# Notes on a Minibinder Against a Dabb Family Protein

One histidine gives this target site its character: it stands beside a greasy patch, with a positively charged edge nearby. The target is a bacterial Dabb family protein, and the binder is a 66-residue helical minibinder. Every structure and binding effect described here was calculated, not measured.

Target sequence: MIKHVVFIKIKGAASDDEKLQDLKKLKEALDALAAQISQIKKFEVGINVSDSSSAYDLALIGEFDSKDDLETYRVHPEHKKVLDLISSIKGRTAVVDYEF

Starting binder sequence: SMKERLKEAVRILKEAAPKKYSELIRKVEKAIDNDDYDLAMDAIWDYDGIDDKEVLIRVLNLLNPF

The two are predicted to dock like this:
Amino acid sequence: MIKHVVFIKIKGAASDDEKLQDLKKLKEALDALAAQISQIKKFEVGINVSDSSSAYDLALIGEFDSKDDLETYRVHPEHKKVLDLISSIKGRTAVVDYEF
Amino acid sequence: SMKERLKEAVRILKEAAPKKYSELIRKVEKAIDNDDYDLAMDAIWDYDGIDDKEVLIRVLNLLNPF
Repeated sequence: MIKHVVFIKIKGAASDDEKLQDLKKLKEALDALAAQISQIKKFEVGINVSDSSSAYDLALIGEFDSKDDLETYRVHPEHKKVLDLISSIKGRTAVVDYEF
Repeated sequence: SMKERLKEAVRILKEAAPKKYSELIRKVEKAIDNDDYDLAMDAIWDYDGIDDKEVLIRVLNLLNPF
């Protein structure tokens, strides 16, 4: 099985309130993917509550049966819509994929 | 590869507005020529002047292939 771990930090917001609204919109879009993409076995999205200088803004944790299923998710049309959303708010991502 | 994705980002910027993005393009091309892909990516991420939403999305999608 594959664990897909993503951290997202956004820069595009003009204020703390706008940033939170962007994060909520992004969380809603990501949460909806679990019902839209059958390859997703587990999917959790959380907005950061830490004030650490090293904190990212949002984490995503997904589980997939294989690397092939992860690739099917990655190229899925609904996932590409979320990628466009992330880029539109200047989201930067860090990714770890590991076998378990 | 990250090099090919960064070259494509430069091509998109040149096509869209070569004069407007000239400083960013020069910085990114210099970083690519030096094989410093982290510097090239950071230059794009730190640049605030891409106000064309379609250009922004096309460029940043190349850096975020998750």

The histidine is the target's H79. In the starting model the binder's C-terminal F66 packed against it and against V6, L83, I86 and T93 of the target. Along the charged edge, binder D42 and D48 formed salt bridges with target R92 and K90. Between these regions, binder helix 4 lay over target D84, S87, S88 and K90.

## Helix 4 and the C-terminal loop

Let's talk about D48E with N64L. Both binder positions are in loops. D48 paired with target K90, while N64 packed on T93 and used its side chain to hydrogen-bond T93 and the backbone of G91 and T93. The mutant was predicted to bind less well, so the running best stayed as it was. E48 paired with K11 instead, and L64 packed on L83, I86 and T93. Leucine cannot replace asparagine's side-chain hydrogen bonds, which probably contributed.

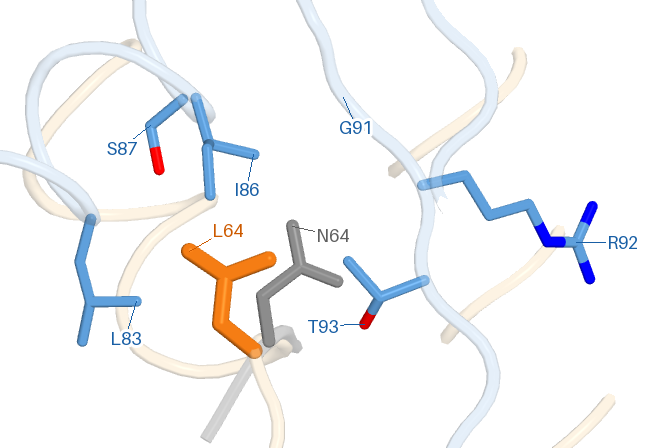
N64L at the target's L83, I86, S87, G91, R92 and T93, with the old side chain in gray, the new one in orange and target residues in blue. Dashes in these pictures mark polar contacts in a single prediction; the text follows the consensus of the predictions, so the two can differ.

The next mutant combined Y47T, N61R and F66L. Loop residue Y47 only grazed target K90. N61, on helix 4, packed on L83 and hydrogen-bonded D84 and S87, and F66 filled the greasy patch. Predicted binding to the target: much reduced, tentatively. The running best was kept. The model found no dependable placement for the new side chains, so the loss cannot be assigned to any one of them. Leucine's lack of an aromatic ring at position 66 is one possible factor.

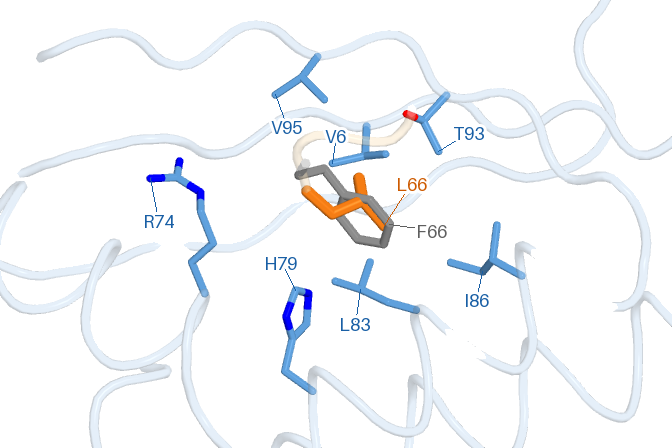
F66L near the target's V6, R74, H79, L83, I86, T93 and V95.

Consider L56E, I57L and L60E, all on helix 4. L56 packed on target K90, I57 on D84, S87 and S88, and L60 on S87 and K90. Relative to the running best, the predicted affinity was greatly lowered, and none of the three was carried forward. No trustworthy contacts emerged. Two glutamates had replaced nonpolar leucines, a likely but unisolated cause.

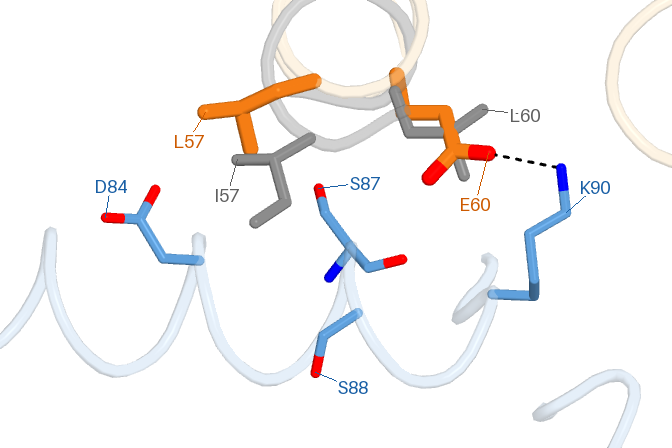
I57L and L60E near the target's D84, S87, S88 and K90.

N64Y was tested alone, replacing the loop asparagine that hydrogen-bonded target G91 and T93. Applied to this binder, it was predicted to be detrimental to binding, and N64 was retained. Y64 packed more widely, on L83, I86, S87, G91 and T93, and kept a side-chain hydrogen bond to the backbone of G91. The bonds to T93 disappeared, as did L60's packing on K90. The added bulk probably did not repay those losses.

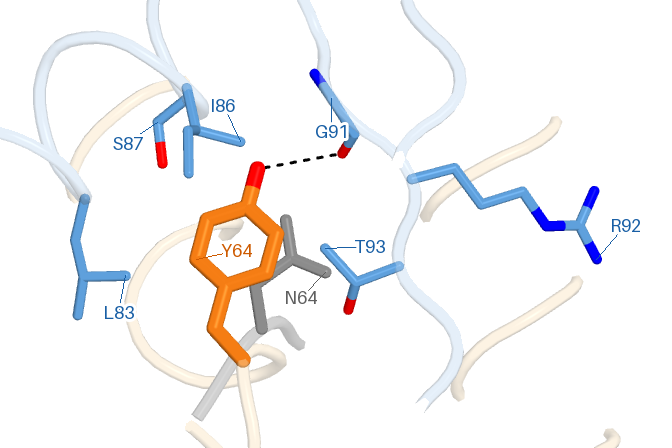
N64Y near the target's L83, I86, S87, G91, R92 and T93.

## Helix 3 along the charged edge

This mutant paired A43F with W45F on binder helix 3. A43 had no steady target contact, whereas W45 packed on target G91 and R92. With both substitutions, the binder likely ranked alongside the running best, which was left unchanged. F43 still made no steady contact. F45 packed on K11 and R92, and its backbone hydrogen-bonded K90. One aromatic ring had replaced another, which may be why little changed overall.

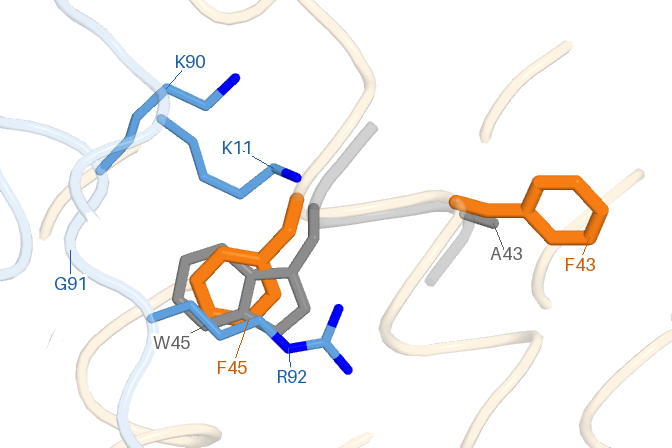
W45F and A43F near the target's K11, K90, G91 and R92.

## The C-terminal tail

Let's talk about M41L, L62N and P65E. M41 on helix 3 and L62 on helix 4 had no steady target contact. The backbone of loop residue P65 hydrogen-bonded target R74. Together the substitutions were predicted to help binding greatly, and all three entered the running best. L41 only skimmed R92, and N62 stayed out of contact. The backbone of E65 now bonded T93, and F66 also packed on L30, L33 and Y73. That wider nonpolar contact probably helped, but the substitutions were not separated.

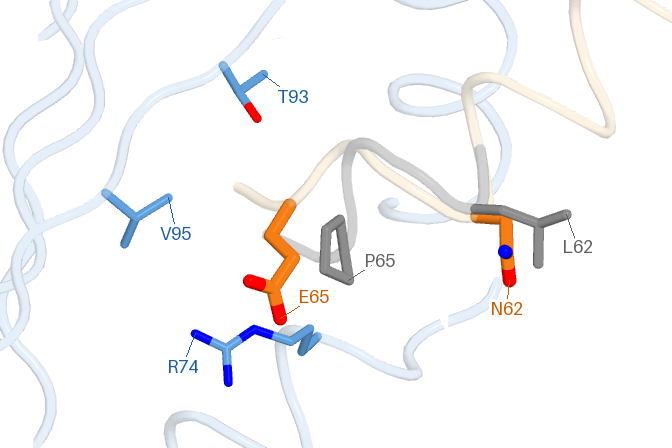
P65E and L62N near the target's R74, T93 and V95.

The next mutant carried L56F, E65L and F66Y. In the new running best, L56 lightly touched target S87 and S88, and E65's backbone bonded T93. F66 packed on V6, L30, L33, Y73, H79, V82, L83 and I86, with a backbone hydrogen bond to H79. Predicted binding to the target: sharply reduced, tentatively. The running best did not change. No firm pose was recovered. Tyrosine's hydroxyl would add polarity to a mostly nonpolar pocket, a possible contributor among three.

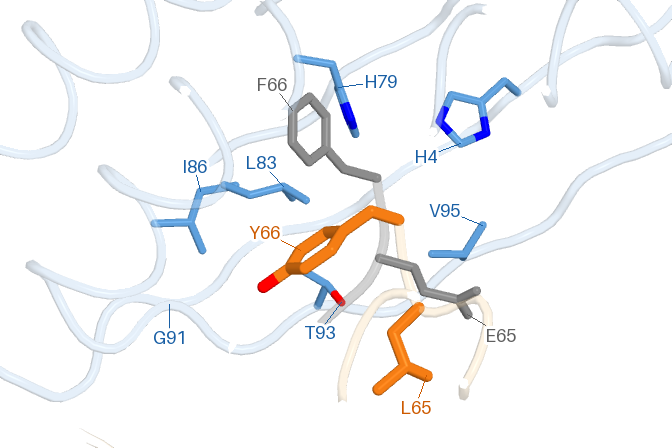
F66Y and E65L near the target's H4, H79, L83, I86, G91, T93 and V95.

Consider L60D with E65A. L60, on helix 4, packed on target S87 and K90, and E65 kept its backbone bond to T93. Relative to the running best, the predicted affinity was far lower, so both original residues stayed. Neither new side chain could be placed reliably. Aspartate gave up leucine's nonpolar surface, a plausible part of the loss, though E65A was changed too.

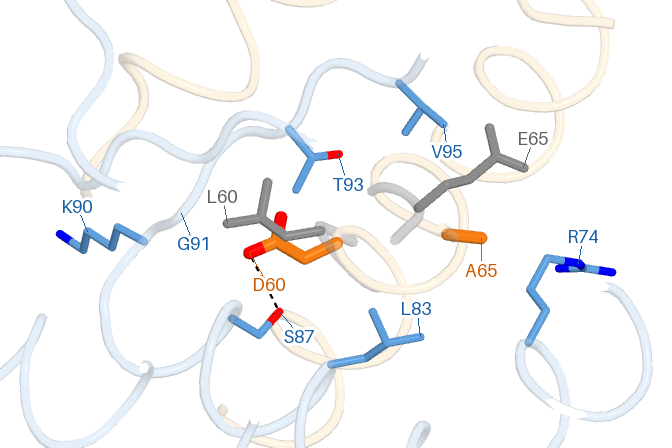
L60D and E65A near the target's R74, L83, S87, K90, G91, T93 and V95.

## Position 45 and its neighbors

W45F was now tried alone. In the running best, W45 packed on target K11 and R92. The substitution was predicted to be beneficial for binding the target, and F45 was carried forward. It kept both packing contacts and added a backbone hydrogen bond to K90. That bond may have helped, but it had also appeared alongside A43F without a gain, so the contacts explain the result only partly.

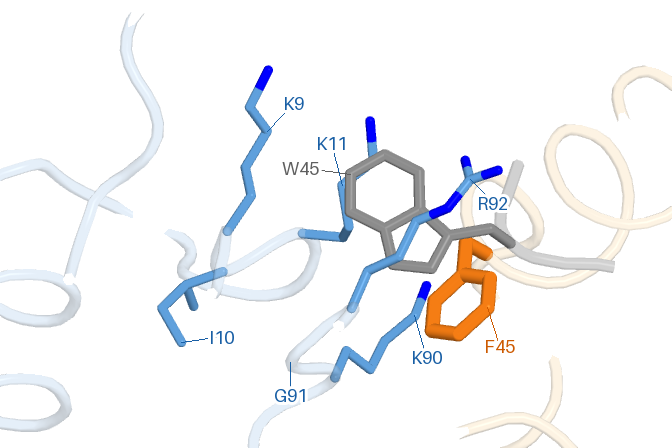
W45F near the target's K9, I10, K11, K90, G91 and R92.

Another mutant joined D46E on helix 3 to K53E and L60Q on helix 4. D46 formed a salt bridge with target K11. K53 packed on S88 and bonded its backbone through the side chain, while L60 packed on S87 and K90. The binder likely ranked far below the running best, which was kept. E46 held its salt bridge, E53 hardly met S88, and Q60 bonded the backbone of G91 but lost K90. F45 lost its K11 packing, and both F45 and Y47 lost backbone bonds to K90. Reversing the charge at position 53 may have contributed.

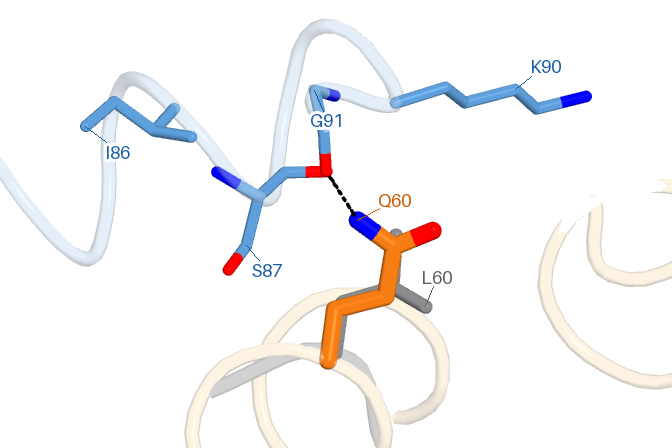
L60Q near the target's I86, S87, K90 and G91.

## Positions away from the target

Let's talk about I12V on helix 1 and L63V on helix 4. Neither original residue had a steady target contact. The pair was predicted to help binding, and both valines joined the running best. They made no steady target contact either, so the interface does not explain the gain.

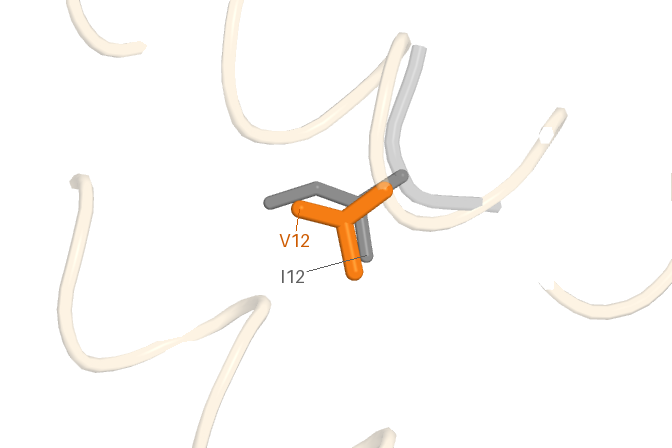
I12V, with no target residue close enough to be drawn.

## Helix 3 and helix 4 together

F45A was a single substitution at the phenylalanine that packed on target K11 and R92 and bonded K90 through its backbone. Predicted binding to the target: greatly reduced, tentatively. F45 was retained. A45 still met R92 but lost K11 and the K90 bond. Nearby, Y47's bond to K90, L60's packing on K90 and N64's bond to the T93 side chain also vanished. Alanine was probably too small to hold this edge together.

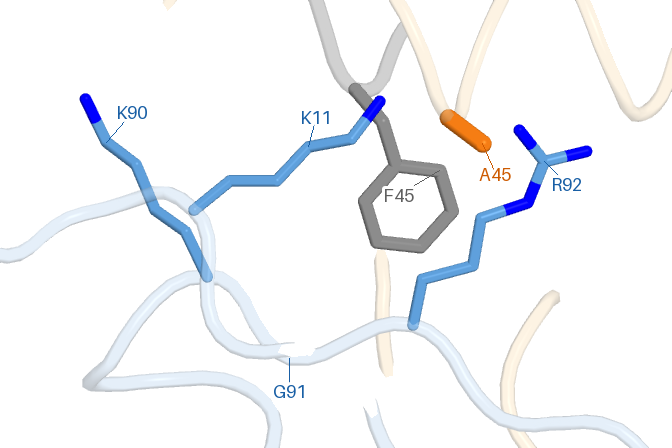
F45A near the target's K11, K90, G91 and R92.

Consider D42N, F45M and N61F. D42 formed a salt bridge with target R92, F45 packed on K11 and R92, and N61 combined packing on L83 with hydrogen bonds to D84 and S87. Relative to the running best, the predicted affinity was drastically lowered, and nothing was carried forward. The modelled interface was too uncertain to read. Asparagine lacks the charge needed for D42's salt bridge, one likely cost among the three.

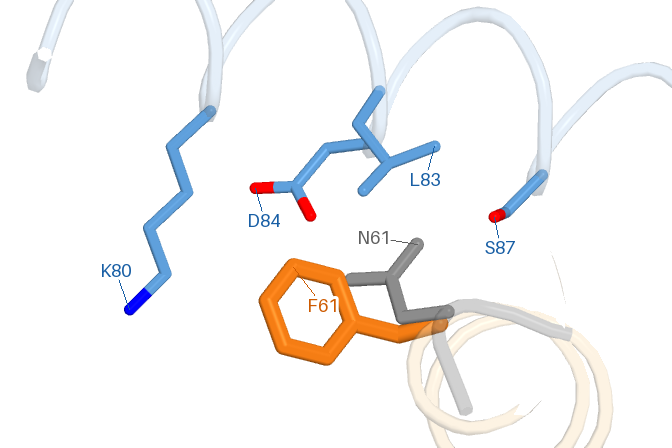
N61F near the target's K80, L83, D84 and S87.

The next mutant held F45Y, L60R and N62L. F45 and L60 had their usual contacts with target K11, R92, S87 and K90, while N62 had none. The combination was predicted to be detrimental to binding, and the running best stood. Y45 kept only R92. R60 still packed on S87 and K90 and bonded the backbone of K90 and G91, yet K53 lost S88 and I57 lost S87. Placing positive arginine beside positive K90 may have been unfavorable.

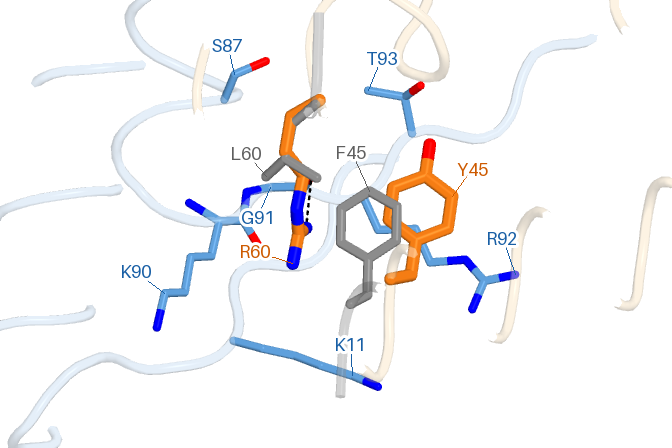
F45Y and L60R near the target's K11, S87, K90, G91, R92 and T93.

## The tail and its pocket

This mutant combined Y47E, K53M and F66H. Y47 bonded target K90 through its backbone, K53 bonded and packed on S88, and F66 occupied the greasy pocket. The binder likely ranked far below the running best, which was unchanged. E47 kept its backbone bond and M53 still packed on S88, but H66 touched only L83. Histidine is more polar than phenylalanine, which probably suited the pocket poorly.

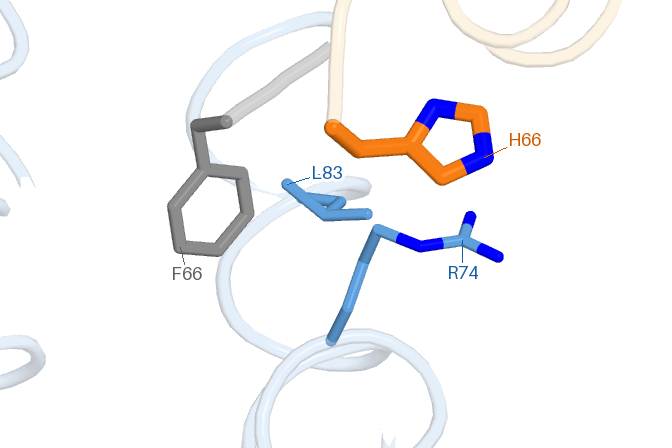
F66H near the target's R74 and L83, with the old binder laid onto the new pose.

Let's talk about D48S and F66R. D48 formed a salt bridge with target K90, and F66 filled the pocket. Together they were predicted to hurt binding badly, so neither was adopted. S48 merely brushed K90. R66 packed on R74, H79 and L83 and bonded R74 through its backbone, while E65 gained contact with V95. Arginine's charge was probably a poor match for the nonpolar pocket.

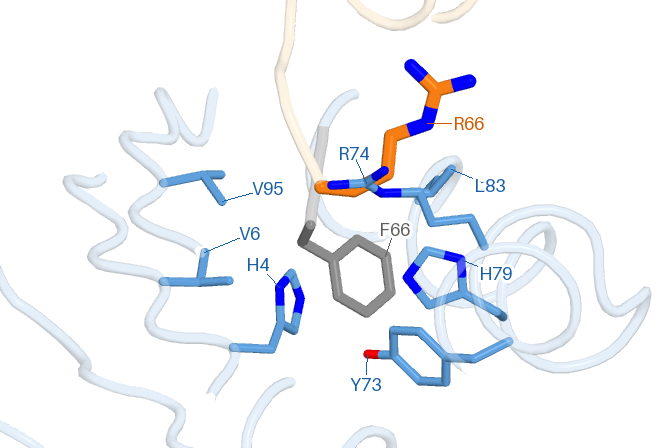
F66R near the target's H4, V6, Y73, R74, H79, L83 and V95.

A further mutant brought in K53R, E65N and F66W. K53 bonded and packed on target S88, E65's backbone bonded T93, and F66 lay in the pocket. Predicted binding to the target: severely reduced, tentatively. The running best was kept. W66 retained its backbone bond to H79 and reached H4, I8, L60, T93 and V95, but lost L30, L33, Y73 and V82. R53 scarcely touched S88, and N65 lost the T93 bond. Tryptophan's greater size may have prevented it from filling the same space.

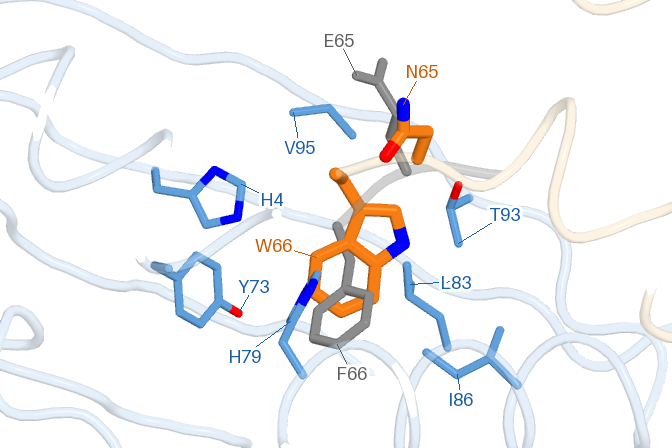
F66W and E65N near the target's H4, Y73, H79, L83, I86, T93 and V95.

Consider N64F with E65R. N64 bonded target G91 and T93 through its side chain, and E65 bonded T93 through its backbone. Relative to the running best, the predicted affinity was much lower, and both substitutions were dropped. F64 packed on R92 and T93 with only a backbone bond to T93, and R65 packed on L83. Phenylalanine cannot make asparagine's side-chain hydrogen bonds, a likely share of the loss.

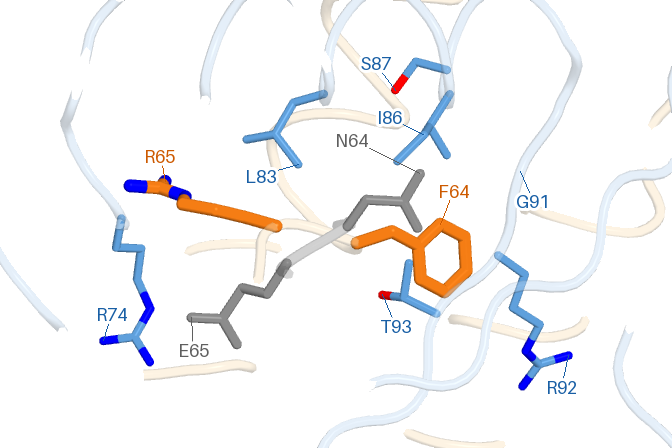
N64F and E65R near the target's R74, L83, I86, S87, G91, R92 and T93.

## What this target wants from a binder

The overall best design carried I12V, M41L, W45F, L62N, L63V and P65E, and was predicted to bind far better than the start.

Final binder sequence: SMKERLKEAVRVLKEAAPKKYSELIRKVEKAIDNDDYDLALDAIFDYDGIDDKEVLIRVLNNVNEF

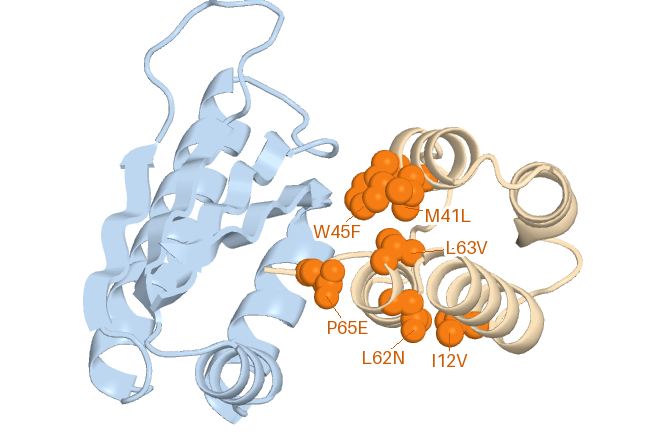
The whole final complex, with the target in pale blue, the binder in pale orange and side chains that differ from the start as orange spheres.

The predictions favor phenylalanine at binder position 66, in the pocket formed by target V6, L30, L33, Y73, H79, V82, L83 and I86. Leucine, tyrosine, histidine, arginine and tryptophan all appeared in much weaker mutants, though never alone.

Position 45 favors phenylalanine against K11 and R92. Alanine failed clearly by itself in the predictions, while tyrosine and methionine were tested only in combinations. Position 64 favors asparagine, whose side chain bonds G91 and T93. Tyrosine alone was worse, and leucine and phenylalanine fared no better in company.

On helix 4, the predictions favor nonpolar L60 over the charged or polar residues tried, and N61 over arginine or phenylalanine, but no variant isolated either position. Acidic D42, D46 and D48 suit the target's positive R92, K11 and K90, with the same reservation. At position 65, glutamate arrived with a large predicted gain, yet its target bond comes from the backbone, so the value of its side chain remains unclear.

The main things to avoid are polar or poorly fitting replacements in the pocket, loss of the aromatic ring at position 45, and extra bulk at position 64 bought with lost hydrogen bonds.